The site on the Arabidopsis thaliana probable RNA 3'-terminal phosphate cyclase-like protein posed a mixed chemical problem: hydrophobic side chains lay among glutamates and exposed loop backbone, so a binder had to cover nonpolar surface while accommodating polar groups. The binder was a 118-residue nanobody. All structures and binding outcomes were computed, not measured.

Target sequence: MVMMKKMKGSQSFRQRLLLSTLSSTPISIDEIRADETIPGLRPHEVNLLRLLEIVTDDAVVDINETGTRLKYKPGTIVGGKNLVHSCSLSRSIGYYLEPLLLLGLFGKKPLSIRLKGITNDPRDASVDTFRSTTLNIIKRFGVPAEDLELKIEARGVAPNGGGEVLLTVPNIKTLSAVHWVEEGMVKKIRGTTFSTRVTSDFEHSMRFAARGIFNNLLPDVHIFQDHRAGAQAGKSPGYGISLAAETTTGCFISADTTVSCERPDETGELDVEKKERSPAEDTGVEVASWLLQEIEKGGVVDSTHQGLLFLLCALSEQDVSKVRVGTLSPYAVETLRNIKEFLGVKFAIKPDPLTGTVILKCTGSGLINLSRKLS

Starting nanobody: EVQLVESGGGLVQPGRSLTLSCAASGFTFSSYAYGWYRQAPGKQRELVAAITGGSTIYADSVKGRFTISRDNAKNSIYLQMNSLRPEDTALYYCARGRKYFVPYFDSWGQGTQVTVSS

The two are predicted to dock like this:
Amino acid sequence: MVMMKKMKGSQSFRQRLLLSTLSSTPISIDEIRADETIPGLRPHEVNLLRLLEIVTDDAVVDINETGTRLKYKPGTIVGGKNLVHSCSLSRSIGYYLEPLLLLGLFGKKPLSIRLKGITNDPRDASVDTFRSTTLNIIKRFGVPAEDLELKIEARGVAPNGGGEVLLTVPNIKTLSAVHWVEEGMVKKIRGTTFSTRVTSDFEHSMRFAARGIFNNLLPDVHIFQDHRAGAQAGKSPGYGISLAAETTTGCFISADTTVSCERPDETGELDVEKKERSPAEDTGVEVASWLLQEIEKGGVVDSTHQGLLFLLCALSEQDVSKVRVGTLSPYAVETLRNIKEFLGVKFAIKPDPLTGTVILKCTGSGLINLSRKLS
Amino acid sequence: EVQLVESGGGLVQPGRSLTLSCAASGFTFSSYAYGWYRQAPGKQRELVAAITGGSTIYADSVKGRFTISRDNAKNSIYLQMNSLRPEDTALYYCARGRKYFVPYFDSWGQGTQVTVSS
């Protein structure tokens, strides 16, 4: 009989729930922010538990009065159609998309769920990054391309959100192991700017500044504008830019950011003492430069997608996966620890000092979707 | 001082082969991507082939006939040109670019002439 896995603290909450559910491992988490001024689970963490109750059957969630202790018995992943979830505004929709993408693959039925909340926020990958990059990474592991889709119905930024996306995820039997070590060369850059409840001139400024960075690097650069008005503009002013590079071997490297716009303060000193460029121009330069830094690190994914890559490798069939990444991020290292803890999968790690990249190898756990139904 | 020096050009008959070489110096060779460009009289400079690490790209007009390679120990890049045609006649340039990008606007050599005629 499988005993309840005992854990402490607030770290890795999202991954702990994800891995608990995929591995059918009950967990008990104590001392969740027990020493903080406001102890216990945060609104987005409770909201994630509500989402798990929507997409699974027979999950048991027991939270004490202060939120400092959680007992979670995972349910069976069902998926389904016509699902709707209002995400907490303390984090973006991207916080919830990450676990949902993996859970949906192993559901009894295909998943179709509408998520409402914040589409773009710098604390999480944006819905644009999910659509341009994250989905393509998942597809590499044998997931049908046409059934895995994210549709942006409305945009919303902090603090009040008002955005909406429709996520569809096919249910599959298994994930395929991968041999993915060649980065290739960047052949094109695509991007999207957005603006909500602010002038679309911010998008022009960001696009112009980003193209200024890329002009001497490659000819195939297209950045599209997505100015939203009316109901599709959400409830708060903001703007942002998402960029993705595609390589000749099918790698996608991305960077994005969002600015929650407020009216410039009447003090005016912000424009006088600051740079000669507008804030939107600075944002465009910043994201373009960040994209170039991620590309230069090497590897088949950017640093923010390393964790997802390792999760996919570890969940795949019992065969060897081999992947190349740049310098491991703190989140990626934490992901490797959680994978070992829940799945028993250990990665062999071999640095490549000539390129500054790292090769990781594992034998997948061989997760099989035994409850799968095709319709 | 960054230097890229092309060699190996010459006059050859159609259907024959030629190997171009490019010696690089003044920088860390493994930190960059490399390419071969060519410019025929009255035409724009065009990409022939590029390499970064083990990844390569070729122009459609040379696929299957040309092979780009590199030797990190010799700080050198090569272009093996087989089944040469008169339209391959051009001044060939070695180029350096940012790692993981096709060389575009970074550093160029002086070129080596390849002439394919009867």

Numbering is sequential along each chain rather than by an antibody scheme. Below, residues numbered up to 118 belong to the binder and all higher ones to the target.

## Trial 1

The mutations p.Arg98His, p.Val102Ser and p.Tyr104His altered CDR3. Arg98 had packed against target Leu217 and formed a salt bridge with Glu296, Val102 had touched Met185, and Tyr104 had covered Leu217, Leu218 and Pro219. Placed in the starting design, the set was predicted to be strongly unfavorable to binding and was discarded. The variant could not be positioned reliably, so its contacts were unknown. Shortening three side chains that met hydrophobic surface probably removed too much packing.

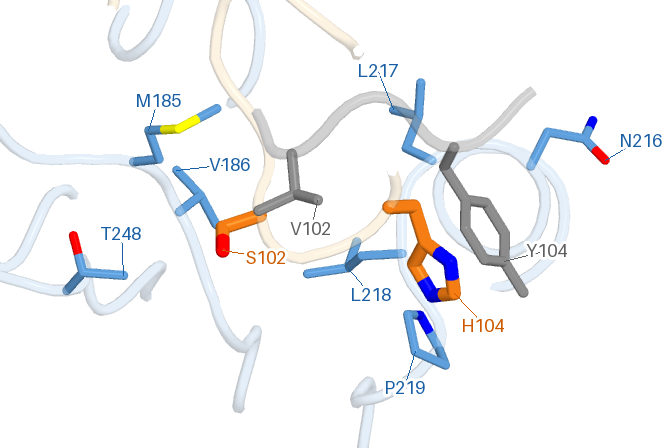
Binder p.Tyr104His and p.Val102Ser near target Met185, Leu217 and Pro219, with old side chains gray, new ones orange and target residues blue. Throughout, dashed lines are the polar contacts of just the one model drawn; the text follows the consensus of the predictions, so the two can differ.

## Trial 2

The pair p.Val102His and p.Tyr104Trp replaced the valine on target Met185 and the tyrosine on Leu217 to Pro219. Against the running best, the variant was predicted to bind more weakly and was set aside. Trp104 retained that packing, added Asn216 and hydrogen-bonded to the Leu217 backbone, but His102 only grazed Met185 and Leu217. Binder Ala50 and Ile57 also lost Met185. Poorer coverage of this methionine may have outweighed the gains, which included hydrogen bonds to the Leu354 backbone.

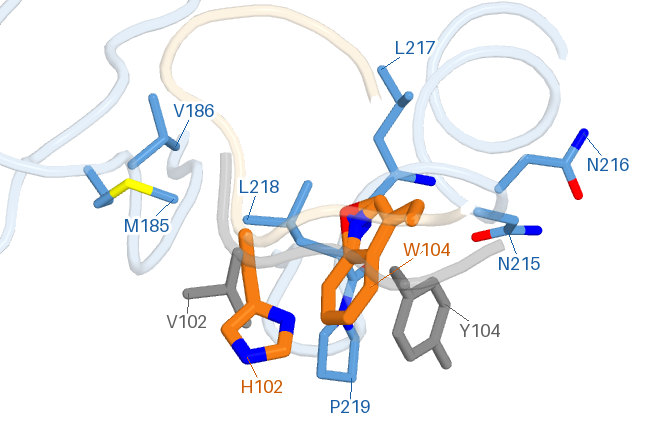
Binder p.Tyr104Trp and p.Val102His near target Met185 and Asn215 to Pro219.

## Trial 3

This trial combined p.Thr52Ala in CDR2 with p.Pro103Thr and p.Ser107Tyr in CDR3. Thr52 had rested on target Met185, while the other two had no stable contact. The variant was dropped, with worse predicted binding. Ala52 still met Met185, Thr103 reached Pro219 and Tyr107 stayed off the target, while binder Ala50 lost Met185. Thinner packing around the methionine was a possible cause, although no mutation was isolated.

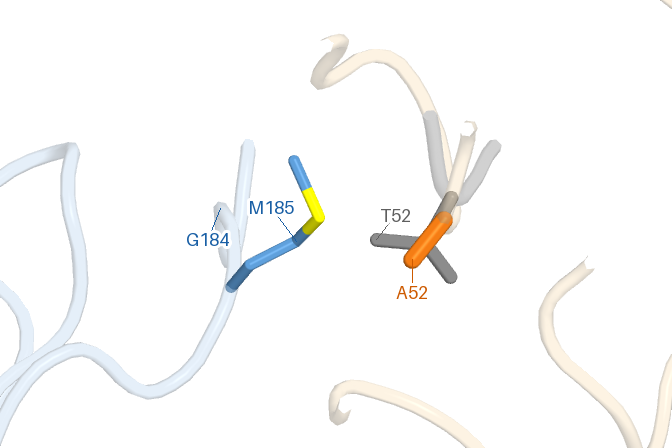
Binder p.Thr52Ala beside target Gly184 and Met185.

## Trial 4

Here p.Pro103Thr came with p.Phe105Met and p.Ser107Val. Of the old residues, only Phe105 had a persistent contact, with target Asn216. The set seemed slightly favorable to predicted binding, and the variant became the running best. Thr103 packed against Pro219 and hydrogen-bonded to the Leu217 backbone, whereas Met105 and Val107 made no lasting contact. Threonine offers hydrogen-bond donors that proline lacks, which may have helped, but it had also been present in the weaker variant of trial 3.

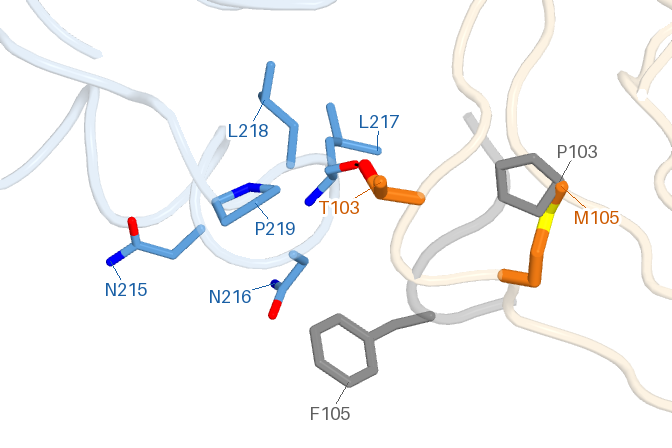
Binder p.Pro103Thr and p.Phe105Met near target Asn216, Leu217 and Pro219.

## Trial 5

The mutations were p.Ser30Asn in CDR1, p.Thr52Ser and p.Thr103Asn. Ser30 had no regular partner, Thr52 had touched target Met185, and Thr103 had engaged Leu217 and Pro219. Compared with the running best, the variant was predicted to bind more tightly and replaced it. Asn30 brushed Leu354, Ser52 kept Met185, and Asn103 lay against Leu218 and Pro219 without the backbone hydrogen bond. That bond thus appeared dispensable, although the gain could not be assigned to one mutation.

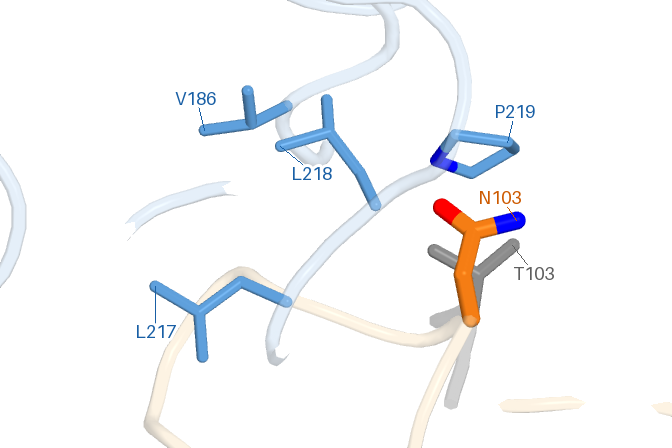
Binder p.Thr103Asn beside target Leu217, Leu218 and Pro219.

## Trial 6

The single mutation p.Tyr104Phe removed the hydroxyl from a ring that spanned target Asn215 to Pro219. The prediction was no gain and no loss, and tyrosine was retained. Phe104 covered the same residues, suggesting that the ring mattered more than its hydroxyl. Elsewhere, new hydrogen bonds to Glu183 and Leu354 may have balanced the loss of the Glu296 salt bridge and a bond to Thr355.

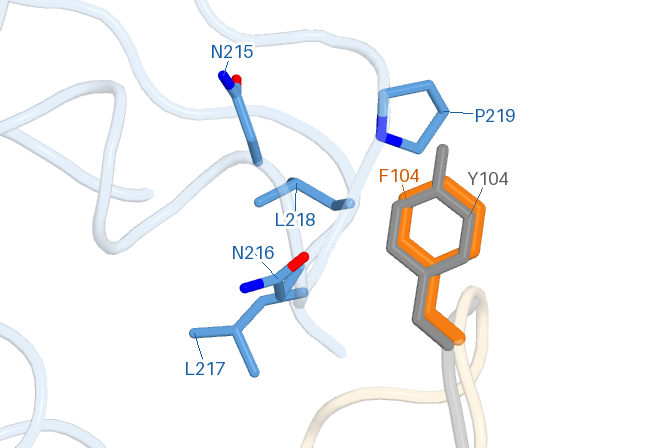
Binder p.Tyr104Phe against target Asn215 to Pro219.

## Trial 7

The pair p.Asn103Asp and p.Tyr104Trp changed the asparagine on target Leu218 and Pro219 and the tyrosine along Asn215 to Pro219. In the running best, it appeared unfavorable to modelled binding and was not kept. Asp103 preserved its contacts, but Trp104 met only Asn216 and Leu217. Binder Ile57 lost Met185, and Arg98 lost Leu217. Both tryptophan variants had now fared worse and shed Met185 packing, so the bulkier ring may have displaced the binder.

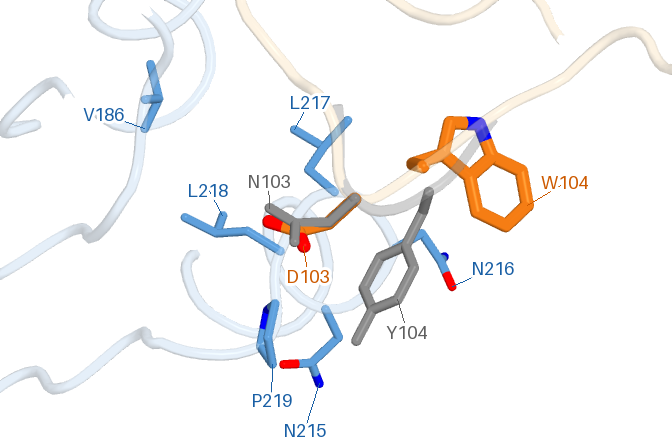
Binder p.Tyr104Trp and p.Asn103Asp near target Val186 and Asn215 to Pro219.

## Trial 8

This trial introduced p.Asn30Ser, p.Arg96Lys and p.Asn103Asp. Asn30 had skimmed target Leu354, Arg96 had no stable contact, and Asn103 had met Leu218 and Pro219. The variant was predicted to bind about as well as the running best, which stayed in place. Each new residue behaved like its predecessor, consistent with their broadly similar shapes. Target Glu296 lost its salt bridge to Arg98 and its packing with Tyr100, but gained contact with Lys99.

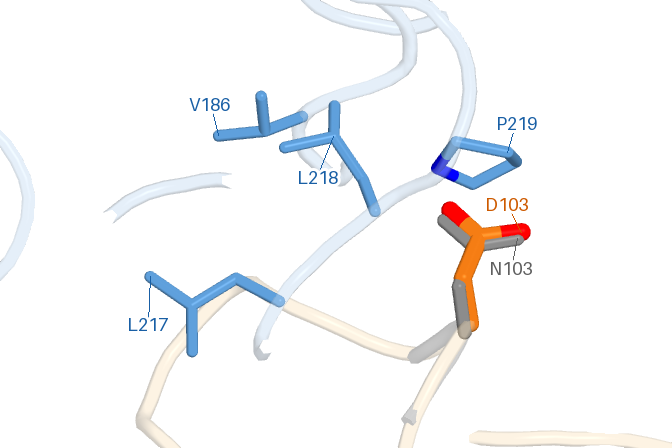
Binder p.Asn103Asp beside target Leu218 and Pro219.

## Trial 9

The mutations p.Tyr34Met and p.Ile57Met replaced a CDR1 tyrosine without lasting target contact and a CDR2 isoleucine on Met185. The variant was kept as the running best, with better predicted binding. Met57 reached both Met185 and Thr248, while Met34 remained off the target. The binder's Gly54 backbone gained a hydrogen bond to Glu183, and Arg98 lost its salt bridge. Either the longer reach of Met57 or an indirect effect of Met34 could have contributed.

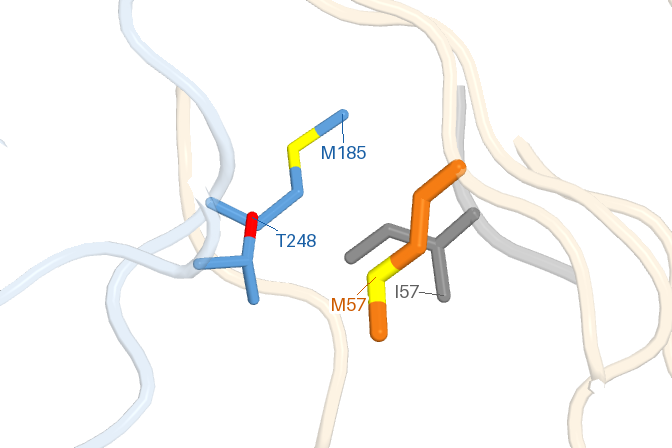
Binder p.Ile57Met beside target Met185 and Thr248.

## Trial 10

The pair p.Asn30Ser and p.Asn103Asp altered one asparagine lightly touching target Pro353 and Leu354 and another resting on Leu218 and Pro219. It seemed slightly unfavorable to predicted binding and was not adopted. Ser30 had no stable contact, Asp103 kept both partners, and the Gly54 bond to Glu183 disappeared. Those small losses, or a charge placed beside nonpolar residues, may have carried a modest cost.

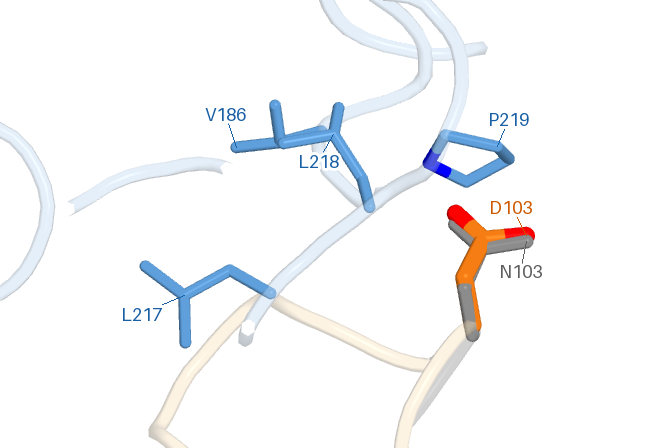
Binder p.Asn103Asp near target Val186, Leu218 and Pro219.

## Trial 11

Here p.Asn30Ser and p.Asn103Asp, replacing the same asparagines, were joined by p.Met57Ile, which removed the methionine on target Met185 and Thr248. Relative to the running best, the variant was predicted to bind slightly more weakly and was discarded. Ile57 touched only Met185, and the other changes matched trial 10. The similar outcome suggested that the Thr248 contact was worth little by itself, leaving open a role for Met34 in trial 9.

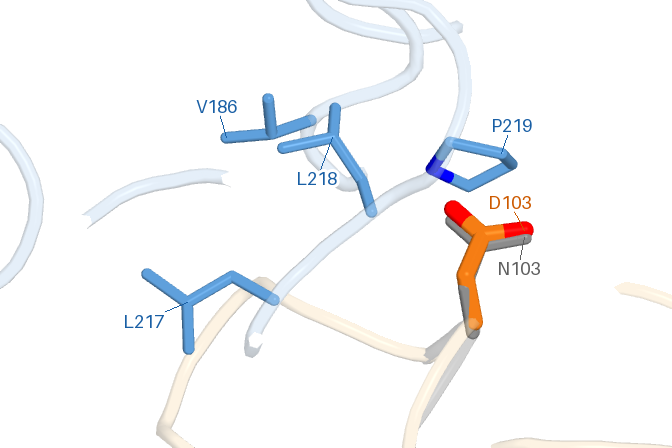
Binder p.Asn103Asp alongside target Leu217 to Pro219.

## Trial 12

The single mutation p.Arg98Ile replaced an arginine lying against target Leu217 and Leu292. The variant was dropped, as its predicted binding was far worse. Ile98 retained Leu217 but not Leu292, and the Gly54 bond to Glu183 was lost, although Asn30 gained one to the Leu354 backbone. The Glu296 salt bridge was already absent, so its loss was not the explanation. The short, branched isoleucine probably lacked arginine's reach, and perhaps its general attraction to an acidic surface.

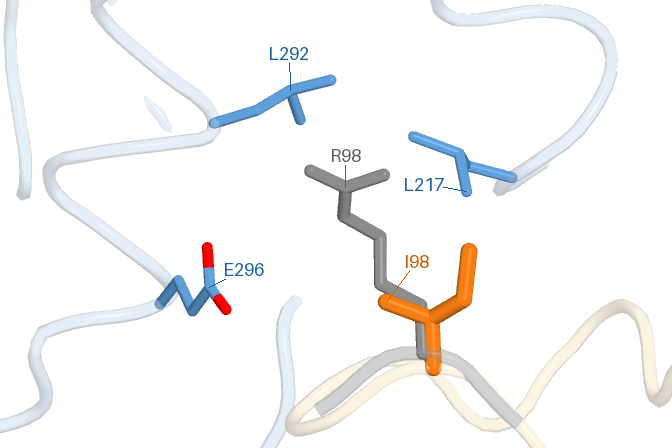
Binder p.Arg98Ile near target Leu217, Leu292 and Glu296.

## Trial 13

The set p.Asn30Ser, p.Arg96Lys and p.Asn103Asp was applied to the newer running best. Asn30 had grazed target Pro353 and Leu354, Arg96 had no regular partner, and Asn103 had met Leu218 and Pro219. The set appeared slightly unfavorable to computed binding and was not retained. Ser30 brushed only Leu354, Lys96 stayed off the target, and Asp103 kept its packing. These contacts did not clearly explain the difference from trial 8.

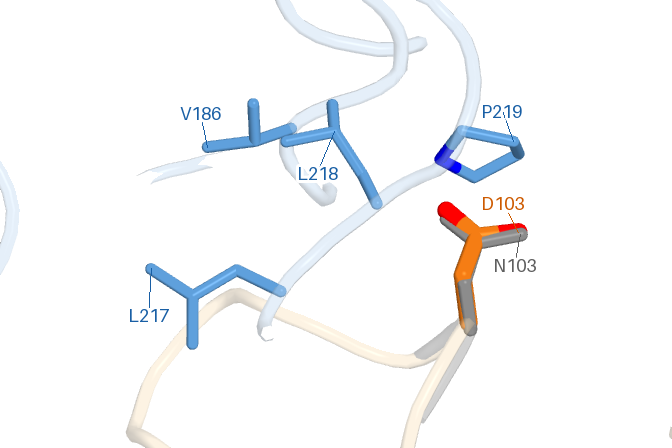
Binder p.Asn103Asp with target Val186 and Leu217 to Pro219.

## Trial 14

This trial combined p.Ser52Trp, p.Gly53Arg and p.Tyr104Asp. Ser52 had contacted target Met185, Gly53 had skimmed Glu183 and Thr355, and Tyr104 had covered Asn216 to Pro219. Against the running best, the variant was predicted to bind far more weakly and was rejected. Trp52 met Met185 and Thr355, while Arg53 formed salt bridges with Glu182 and Glu183 but approached the like-charged Arg324. Asp104 retained only Leu217, and binder Gly54 and Ser55 lost their hydrogen bonds. Crowding in CDR2 and lost aromatic packing were both plausible causes.

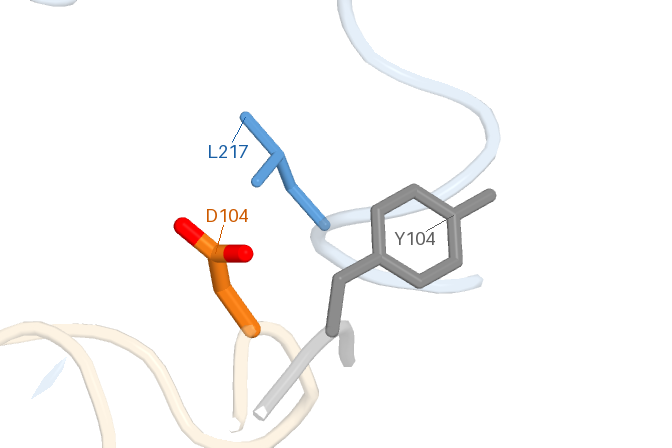
Binder p.Tyr104Asp beside target Leu217, with the old binder superimposed on the new pose.

## Final design and site preferences

The overall best came from trial 9 and carried p.Ser30Asn, p.Tyr34Met, p.Thr52Ser, p.Ile57Met, p.Pro103Asn, p.Phe105Met and p.Ser107Val. It was predicted to bind far better than the starting nanobody, with a confidently modelled interface.

Final nanobody: EVQLVESGGGLVQPGRSLTLSCAASGFTFNSYAMGWYRQAPGKQRELVAAISGGSTMYADSVKGRFTISRDNAKNSIYLQMNSLRPEDTALYYCARGRKYFVNYMDVWGQGTQVTVSS

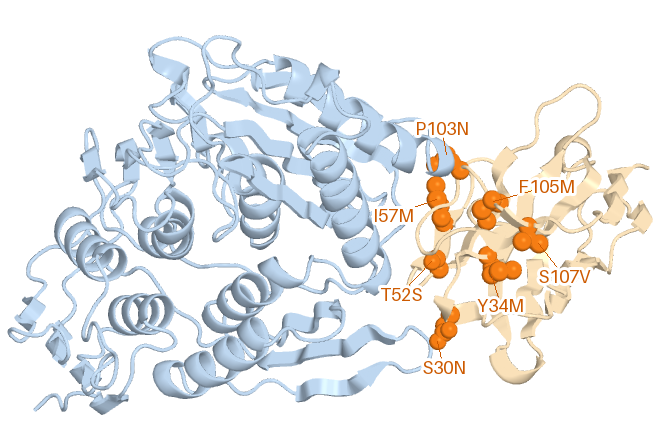
The final complex, with the target pale blue, the binder pale orange and side chains that differ from the start as orange spheres.

The predictions favored a CDR3 that covered the target's hydrophobic surface, with a long arginine at 98 against Leu217 and Leu292, and tyrosine or phenylalanine at 104 along Asn216 to Pro219. Binder Tyr100 and Phe101 packed around Ile295, Tyr100 hydrogen-bonded to Glu183 and Val186, and Lys99 bonded to the Thr355 backbone, although these three were never varied. Neutral asparagine suited position 103, where variants with aspartate brought no gain.

Around target Met185, the favored arrangement was valine at 102, a small serine at 52 and methionine or isoleucine at 57, with Gly54 and Ser55 hydrogen-bonding to the Glu183 and Gly184 loop. The clearest change to avoid was shortening Arg98. On the weaker evidence of combined mutations, the predictions also disfavored tryptophan, histidine or aspartate at 104, polar residues at 102, and bulky residues at 52 and 53.